# Mutating an antibody Fv against ribosomal protein eS6

The target is small ribosomal subunit protein eS6 from Methanothermobacter thermautotrophicus.

Target sequence: MAFKVVISDKEKSVQMEVDPSESRGLIGLTIGDEFDGSIIGLSGYKLKITGGSDKNGFPMKKTVPGARRIRSLVSGGVGYKPRRDGERRRKTFRGNTISDDIVQINTVVIEKGEKPLEELLGADEE

Starting Fv, numbered sequentially along each chain: VH: QVQLVQSGAEVKKPGSSVKVSCKASGGDFVLRGHHWVRQAPGQGLEWIGRINLYFGSLNYNQKFKGRATITADKSTSTAYMELSSLRSEDTAVYYCARTTIIYSSLLRYWGQGTLVTVSS VL: QIQLTQSPSSLSASVGDRVTITCSASSSIFFLYWYQQKPGKAPKAWIYYASQLVSGVPSRFSGSGSGTDYTLTISSLQPEDFATYYCQQADSEEPTFGGGTKVEIK

Every structure described here, and every gain, loss or lack of effect, is computed rather than measured.

Mutant 1. VH p.Phe55Tyr, in CDR-H2, is predicted to impair binding relative to the starting design, our initial reference. The phenylalanine rests against target Glu22 and Ile40. Tyrosine keeps these contacts, reaches target Ile39 and hydrogen-bonds to the backbone of target Ile40 and Gly41. However, VH Tyr54 and Ser57 lose their hydrogen bonds to target Ser43 and Glu22, and VH Ile101 leaves target Leu121. The extra hydroxyl may cost more elsewhere than it earns locally, and the mutation is dropped.

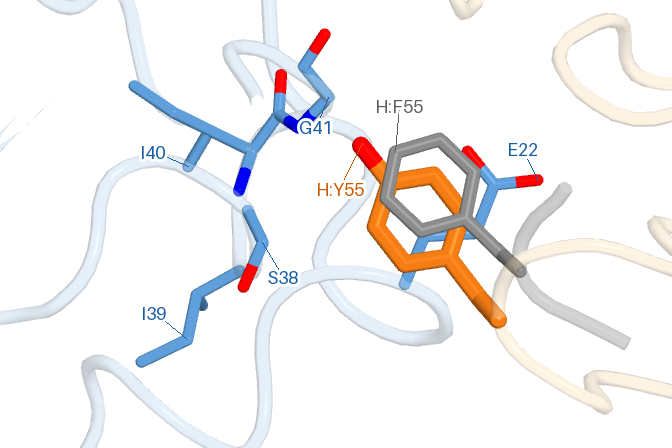
VH p.Phe55Tyr, with the old side chain in gray, the new one in orange and target Glu22 and Ser38 to Gly41 in blue. In every panel, a dashed line is a polar contact in that particular model; only those that persist from model to model count as bonds in the text.

Mutant 2. VL p.Ser28Gln, in CDR-L1, is predicted to be neutral. Serine and glutamine both only graze target Lys55, so the longer side chain finds no new partner. Elsewhere, VH Thr100 gains a hydrogen bond to target Glu125 while VH Ile101 loses one to target Asp124. The reference is unchanged.

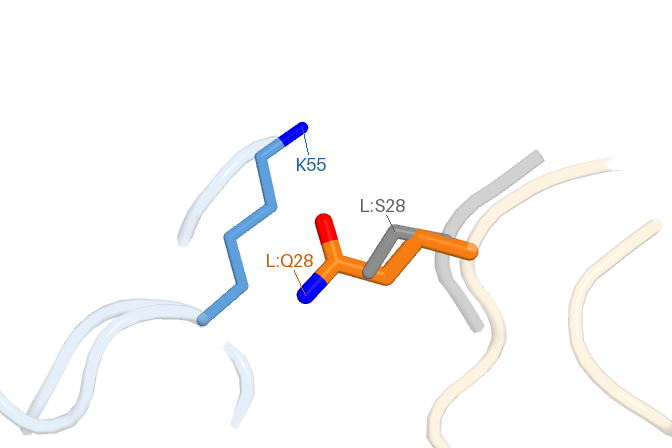
VL p.Ser28Gln beside target Lys55.

Mutant 3. For VL p.Glu93Trp, in CDR-L3, the prediction is little change in binding. Glutamate lies against target Pro20 and Ser21 and forms a salt bridge with target Arg24, whereas tryptophan merely brushes Ser21. Exposed salt bridges often contribute little, and a new hydrogen bond from VH Arg50 to target Ser21 may offset the loss. Glutamate stays.

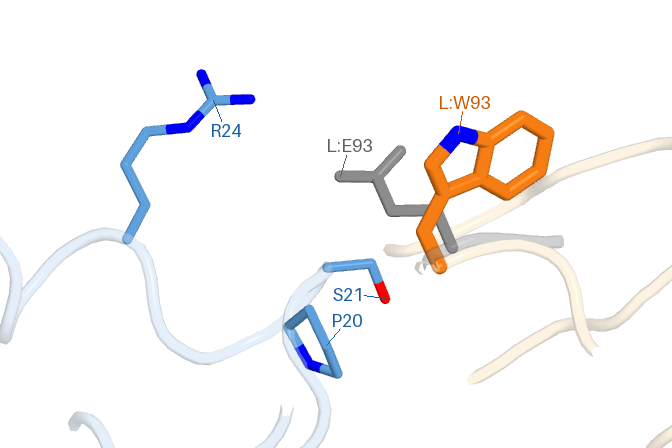
VL p.Glu93Trp with target Pro20, Ser21 and Arg24.

Mutant 4. VH p.Arg32Lys, in CDR-H1, is predicted to leave binding about the same. Arginine presses against target Asp124 and pairs with its charge, while lysine hardly reaches it. A new hydrogen bond from the VH Ile102 backbone to that aspartate possibly compensates. The reference keeps arginine.

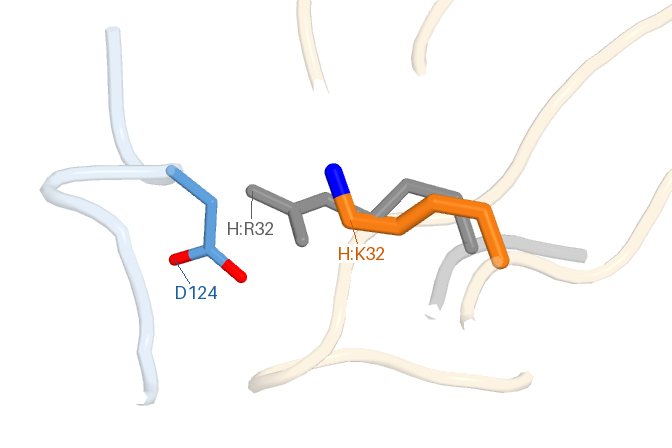
VH p.Arg32Lys near target Asp124.

Mutant 5. VH p.Ile102Asp, in CDR-H3, is predicted to be deleterious, though with some doubt. Aspartate preserves the main-chain hydrogen bond with target Glu17 and the contact with target Leu121, but puts a negative charge near target Glu125. Repulsion is a plausible cause, and the backbones of VH Ile101, Ser104 and Ser105 also lose hydrogen bonds to the target. The mutation is not kept.

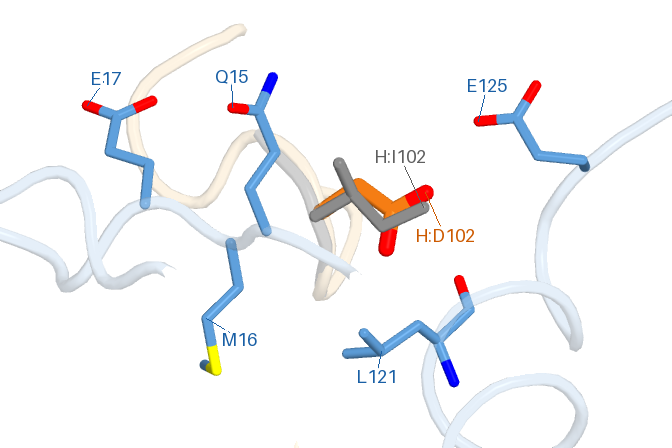
VH p.Ile102Asp among target Gln15, Met16, Glu17, Leu121 and Glu125.

Mutant 6. VH p.Tyr109Lys, in CDR-H3, is predicted to destabilize the complex. Tyrosine hydrogen-bonds to the backbone of target Asp124, whereas lysine only skims target Glu126, and the Fv shifts on the target. VH Arg32 lets go of target Asp124 and, along with VH Arg98, pairs with target Glu125. The penalty may come from this rearrangement more than from lysine itself. Tyrosine remains.

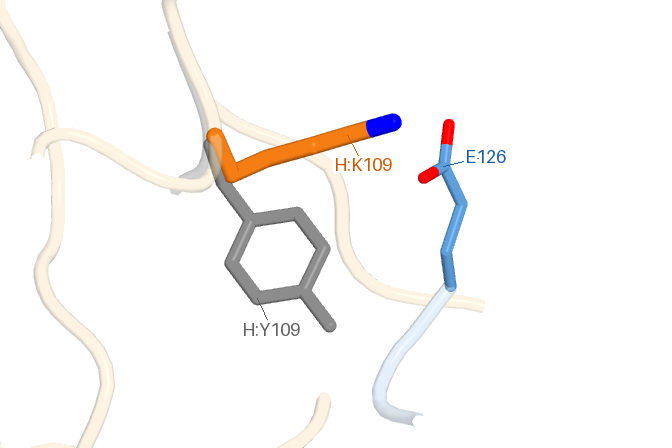
VH p.Tyr109Lys near target Glu126, with the old binder superimposed on the new pose.

Mutant 7. VH p.Arg108Lys, in CDR-H3, has a neutral predicted effect. Arginine has no lasting contact with the target, and lysine makes only a marginal one with target Glu125. Exchanging one positive side chain for another at the edge of the interface appears to matter little, and the reference stands.

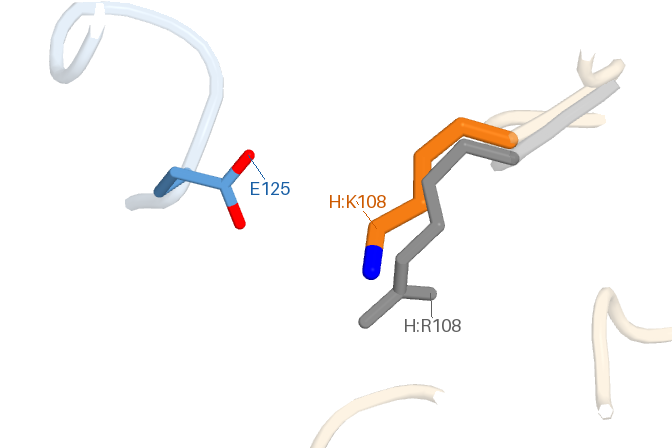
VH p.Arg108Lys with target Glu125.

Mutant 8. VH p.Ile102Arg, in CDR-H3, is predicted to improve binding. Like isoleucine, arginine bonds backbone to backbone with target Glu17 and lies against target Leu121. It adds salt bridges to target Glu118 and Glu125 and a hydrogen bond to the backbone of target Gln15. Read alongside mutant 5, this suggests that charge matters here: arginine's hydrocarbon stem preserves the packing while its positive tip complements an acidic patch. This mutant becomes the reference.

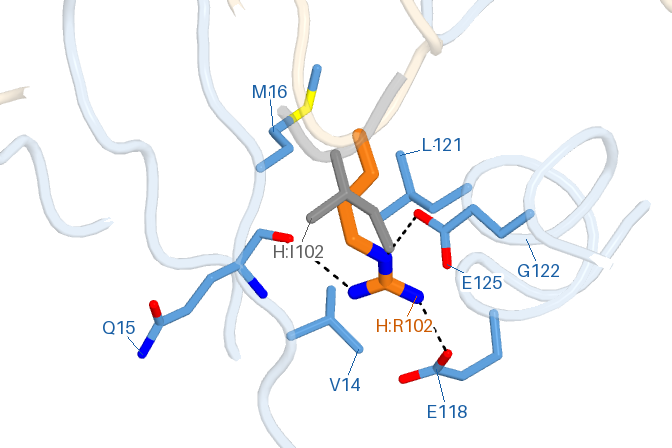
VH p.Ile102Arg among target Gln15, Met16, Glu118, Leu121 and Glu125.

Mutant 9. VH p.Leu31Ser, in CDR-H1, is predicted to be beneficial. Leucine has only a glancing contact with target Gly41, and serine has no persistent partner. VL Phe30 gains contact with target Lys4, but other interactions disappear, including the bond from VH Arg102 to target Gln15. The contacts do not explain this result. The mutation joins VH Arg102 in the reference.

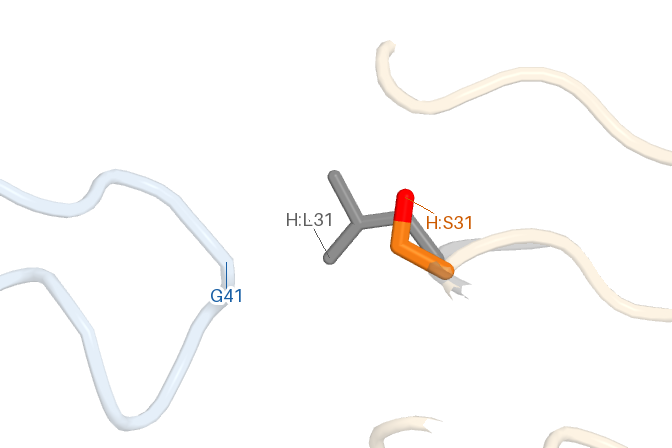
VH p.Leu31Ser near target Gly41.

Mutant 10. With VL p.Asp91Tyr, in CDR-L3, predicted binding is essentially unchanged. Aspartate sits loosely by target Met1, Ala2 and Pro20, while tyrosine forms main-chain hydrogen bonds with Met1 and Ala2. These bonds do not use its ring, and they may be offset as VL Phe30 and Phe31 lose contact with target Lys4 and Glu17, respectively. Aspartate is retained.

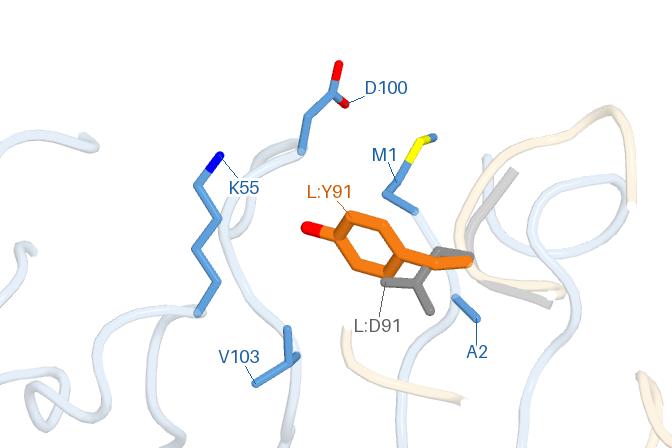
VL p.Asp91Tyr with target Met1, Ala2, Lys55, Asp100 and Val103.

Mutant 11. VL p.Phe30Asn, in CDR-L1, is predicted to impair binding. Phenylalanine spans target Lys4 and Val103, but asparagine reaches only the valine, and VL Tyr49 also comes away from target Glu17. A small polar amide probably covers this nonpolar spot less well than an aromatic ring does. The reference keeps phenylalanine.

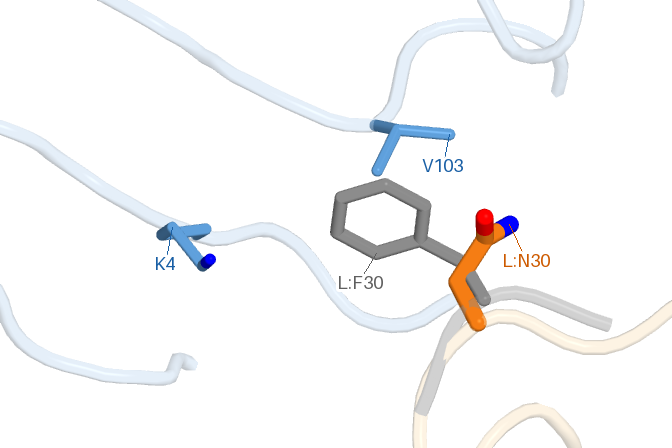
VL p.Phe30Asn beside target Lys4 and Val103.

Mutant 12. VL p.Phe31Asp, in CDR-L1, is predicted to be deleterious. The ring nestles against target Ala2, Phe3, Lys4 and Glu17. Aspartate gives up this packing and brings its negative charge close to that glutamate, while VH Arg102 loses its salt bridge to target Glu125. Lost packing and repulsion may both contribute, and this mutant cannot separate them. It is discarded.

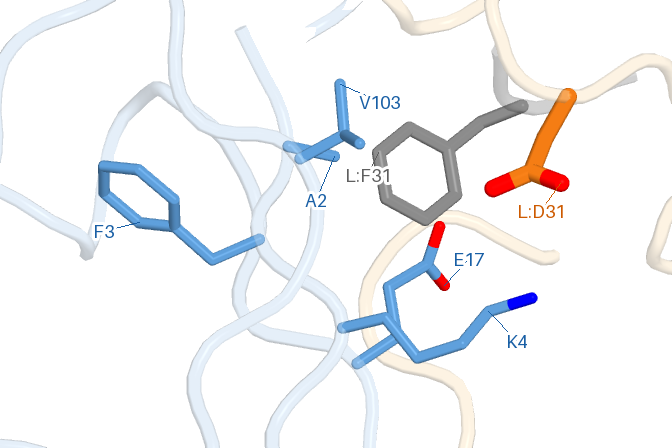
VL p.Phe31Asp among target Ala2, Phe3, Lys4, Glu17 and Val103.

Mutant 13. VH p.Ile101Leu, in CDR-H3, is predicted to stabilize the complex. Both residues touch target Leu121 and hydrogen-bond through their backbone to target Asp124, but leucine also meets target Met16, Gly41 and Leu120. The two side chains are isomers, so shape is the likely explanation: branching farther from the backbone seems to suit this hydrophobic patch. The mutation is carried into the reference.

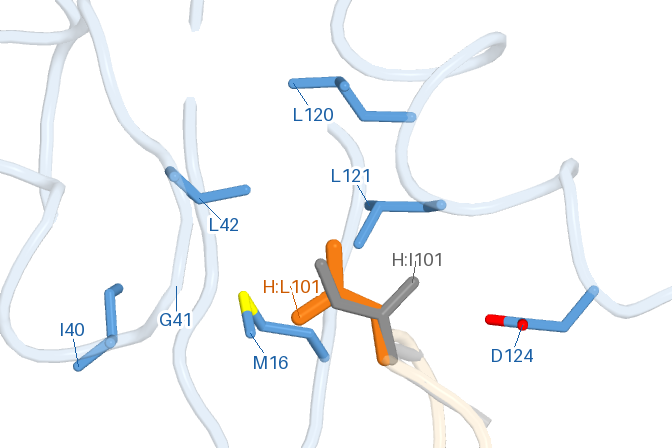
VH p.Ile101Leu among target Met16, Ile40, Gly41, Leu42, Leu120, Leu121 and Asp124.

Mutant 14. VH p.Tyr109Lys, in CDR-H3 of the current reference, is predicted to be neutral. Lysine trades tyrosine's hydrogen bond to the target backbone at Asp124 for one at Glu126. VH Gln1 also engages target Glu126, while VH Arg98 loses its salt bridge to target Asp124. The same mutation shifts the Fv and is unfavorable in mutant 6, so its effect seems to depend on the surrounding sequence. Tyrosine stays.

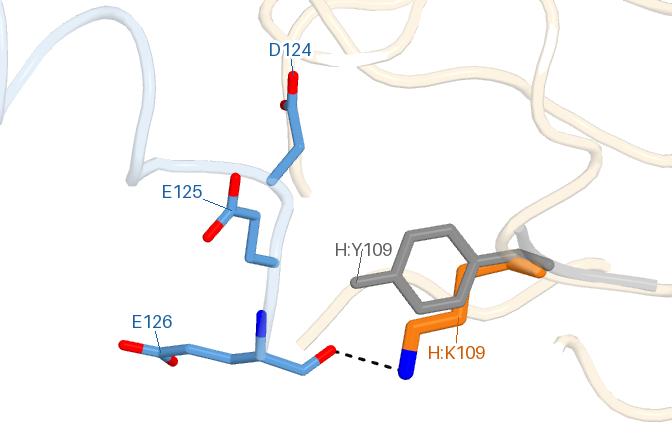
VH p.Tyr109Lys with target Asp124, Glu125 and Glu126.

The best design overall is mutant 13, which combines VH p.Leu31Ser, p.Ile101Leu and p.Ile102Arg with an unchanged VL. It is predicted to bind far better than the starting Fv, and its interface is modelled with confidence.

Final sequence: VH: QVQLVQSGAEVKKPGSSVKVSCKASGGDFVSRGHHWVRQAPGQGLEWIGRINLYFGSLNYNQKFKGRATITADKSTSTAYMELSSLRSEDTAVYYCARTTLRYSSLLRYWGQGTLVTVSS VL: QIQLTQSPSSLSASVGDRVTITCSASSSIFFLYWYQQKPGKAPKAWIYYASQLVSGVPSRFSGSGSGTDYTLTISSLQPEDFATYYCQQADSEEPTFGGGTKVEIK

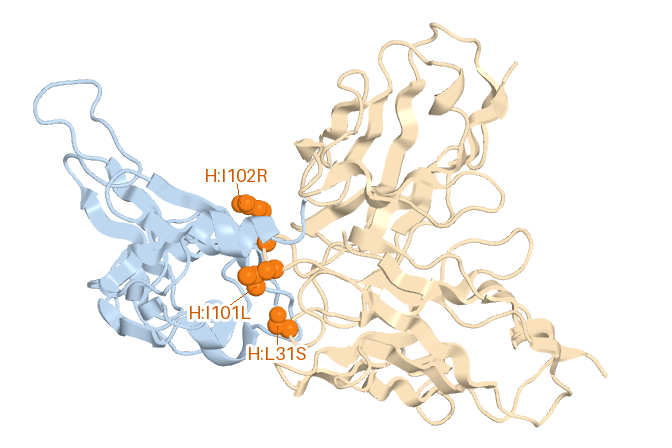
The final complex, with the target in pale blue, the binder in pale orange and side chains that differ from the start as orange spheres.

Against this target, the predictions favor a CDR-H3 that combines hydrophobic fit with positive charge. They prefer leucine at VH 101, against target Met16, Leu120 and Leu121, and arginine at VH 102, reaching target Glu118 and Glu125. Small polar VH Ser104 and Ser105 hydrogen-bond to target Glu17 and Asp19, although no mutant tests them. Around this core, phenylalanine is favored at VL 30 and VL 31, covering target Val103 and the target's N-terminal residues, and at VH 55, against target Glu22 and Ile40. Serine is preferred to leucine at VH 31, for reasons that remain unclear.

The substitutions tried at VL 28, 91 and 93 and at VH 32 and 108 are tolerated without gain, and tyrosine is the safer choice at VH 109. The predictions argue against negative charge near target Glu17 and probably Glu125, against small polar replacements for the CDR-L1 phenylalanines, and against an added hydroxyl at VH 55, even though that mutation brings new hydrogen bonds.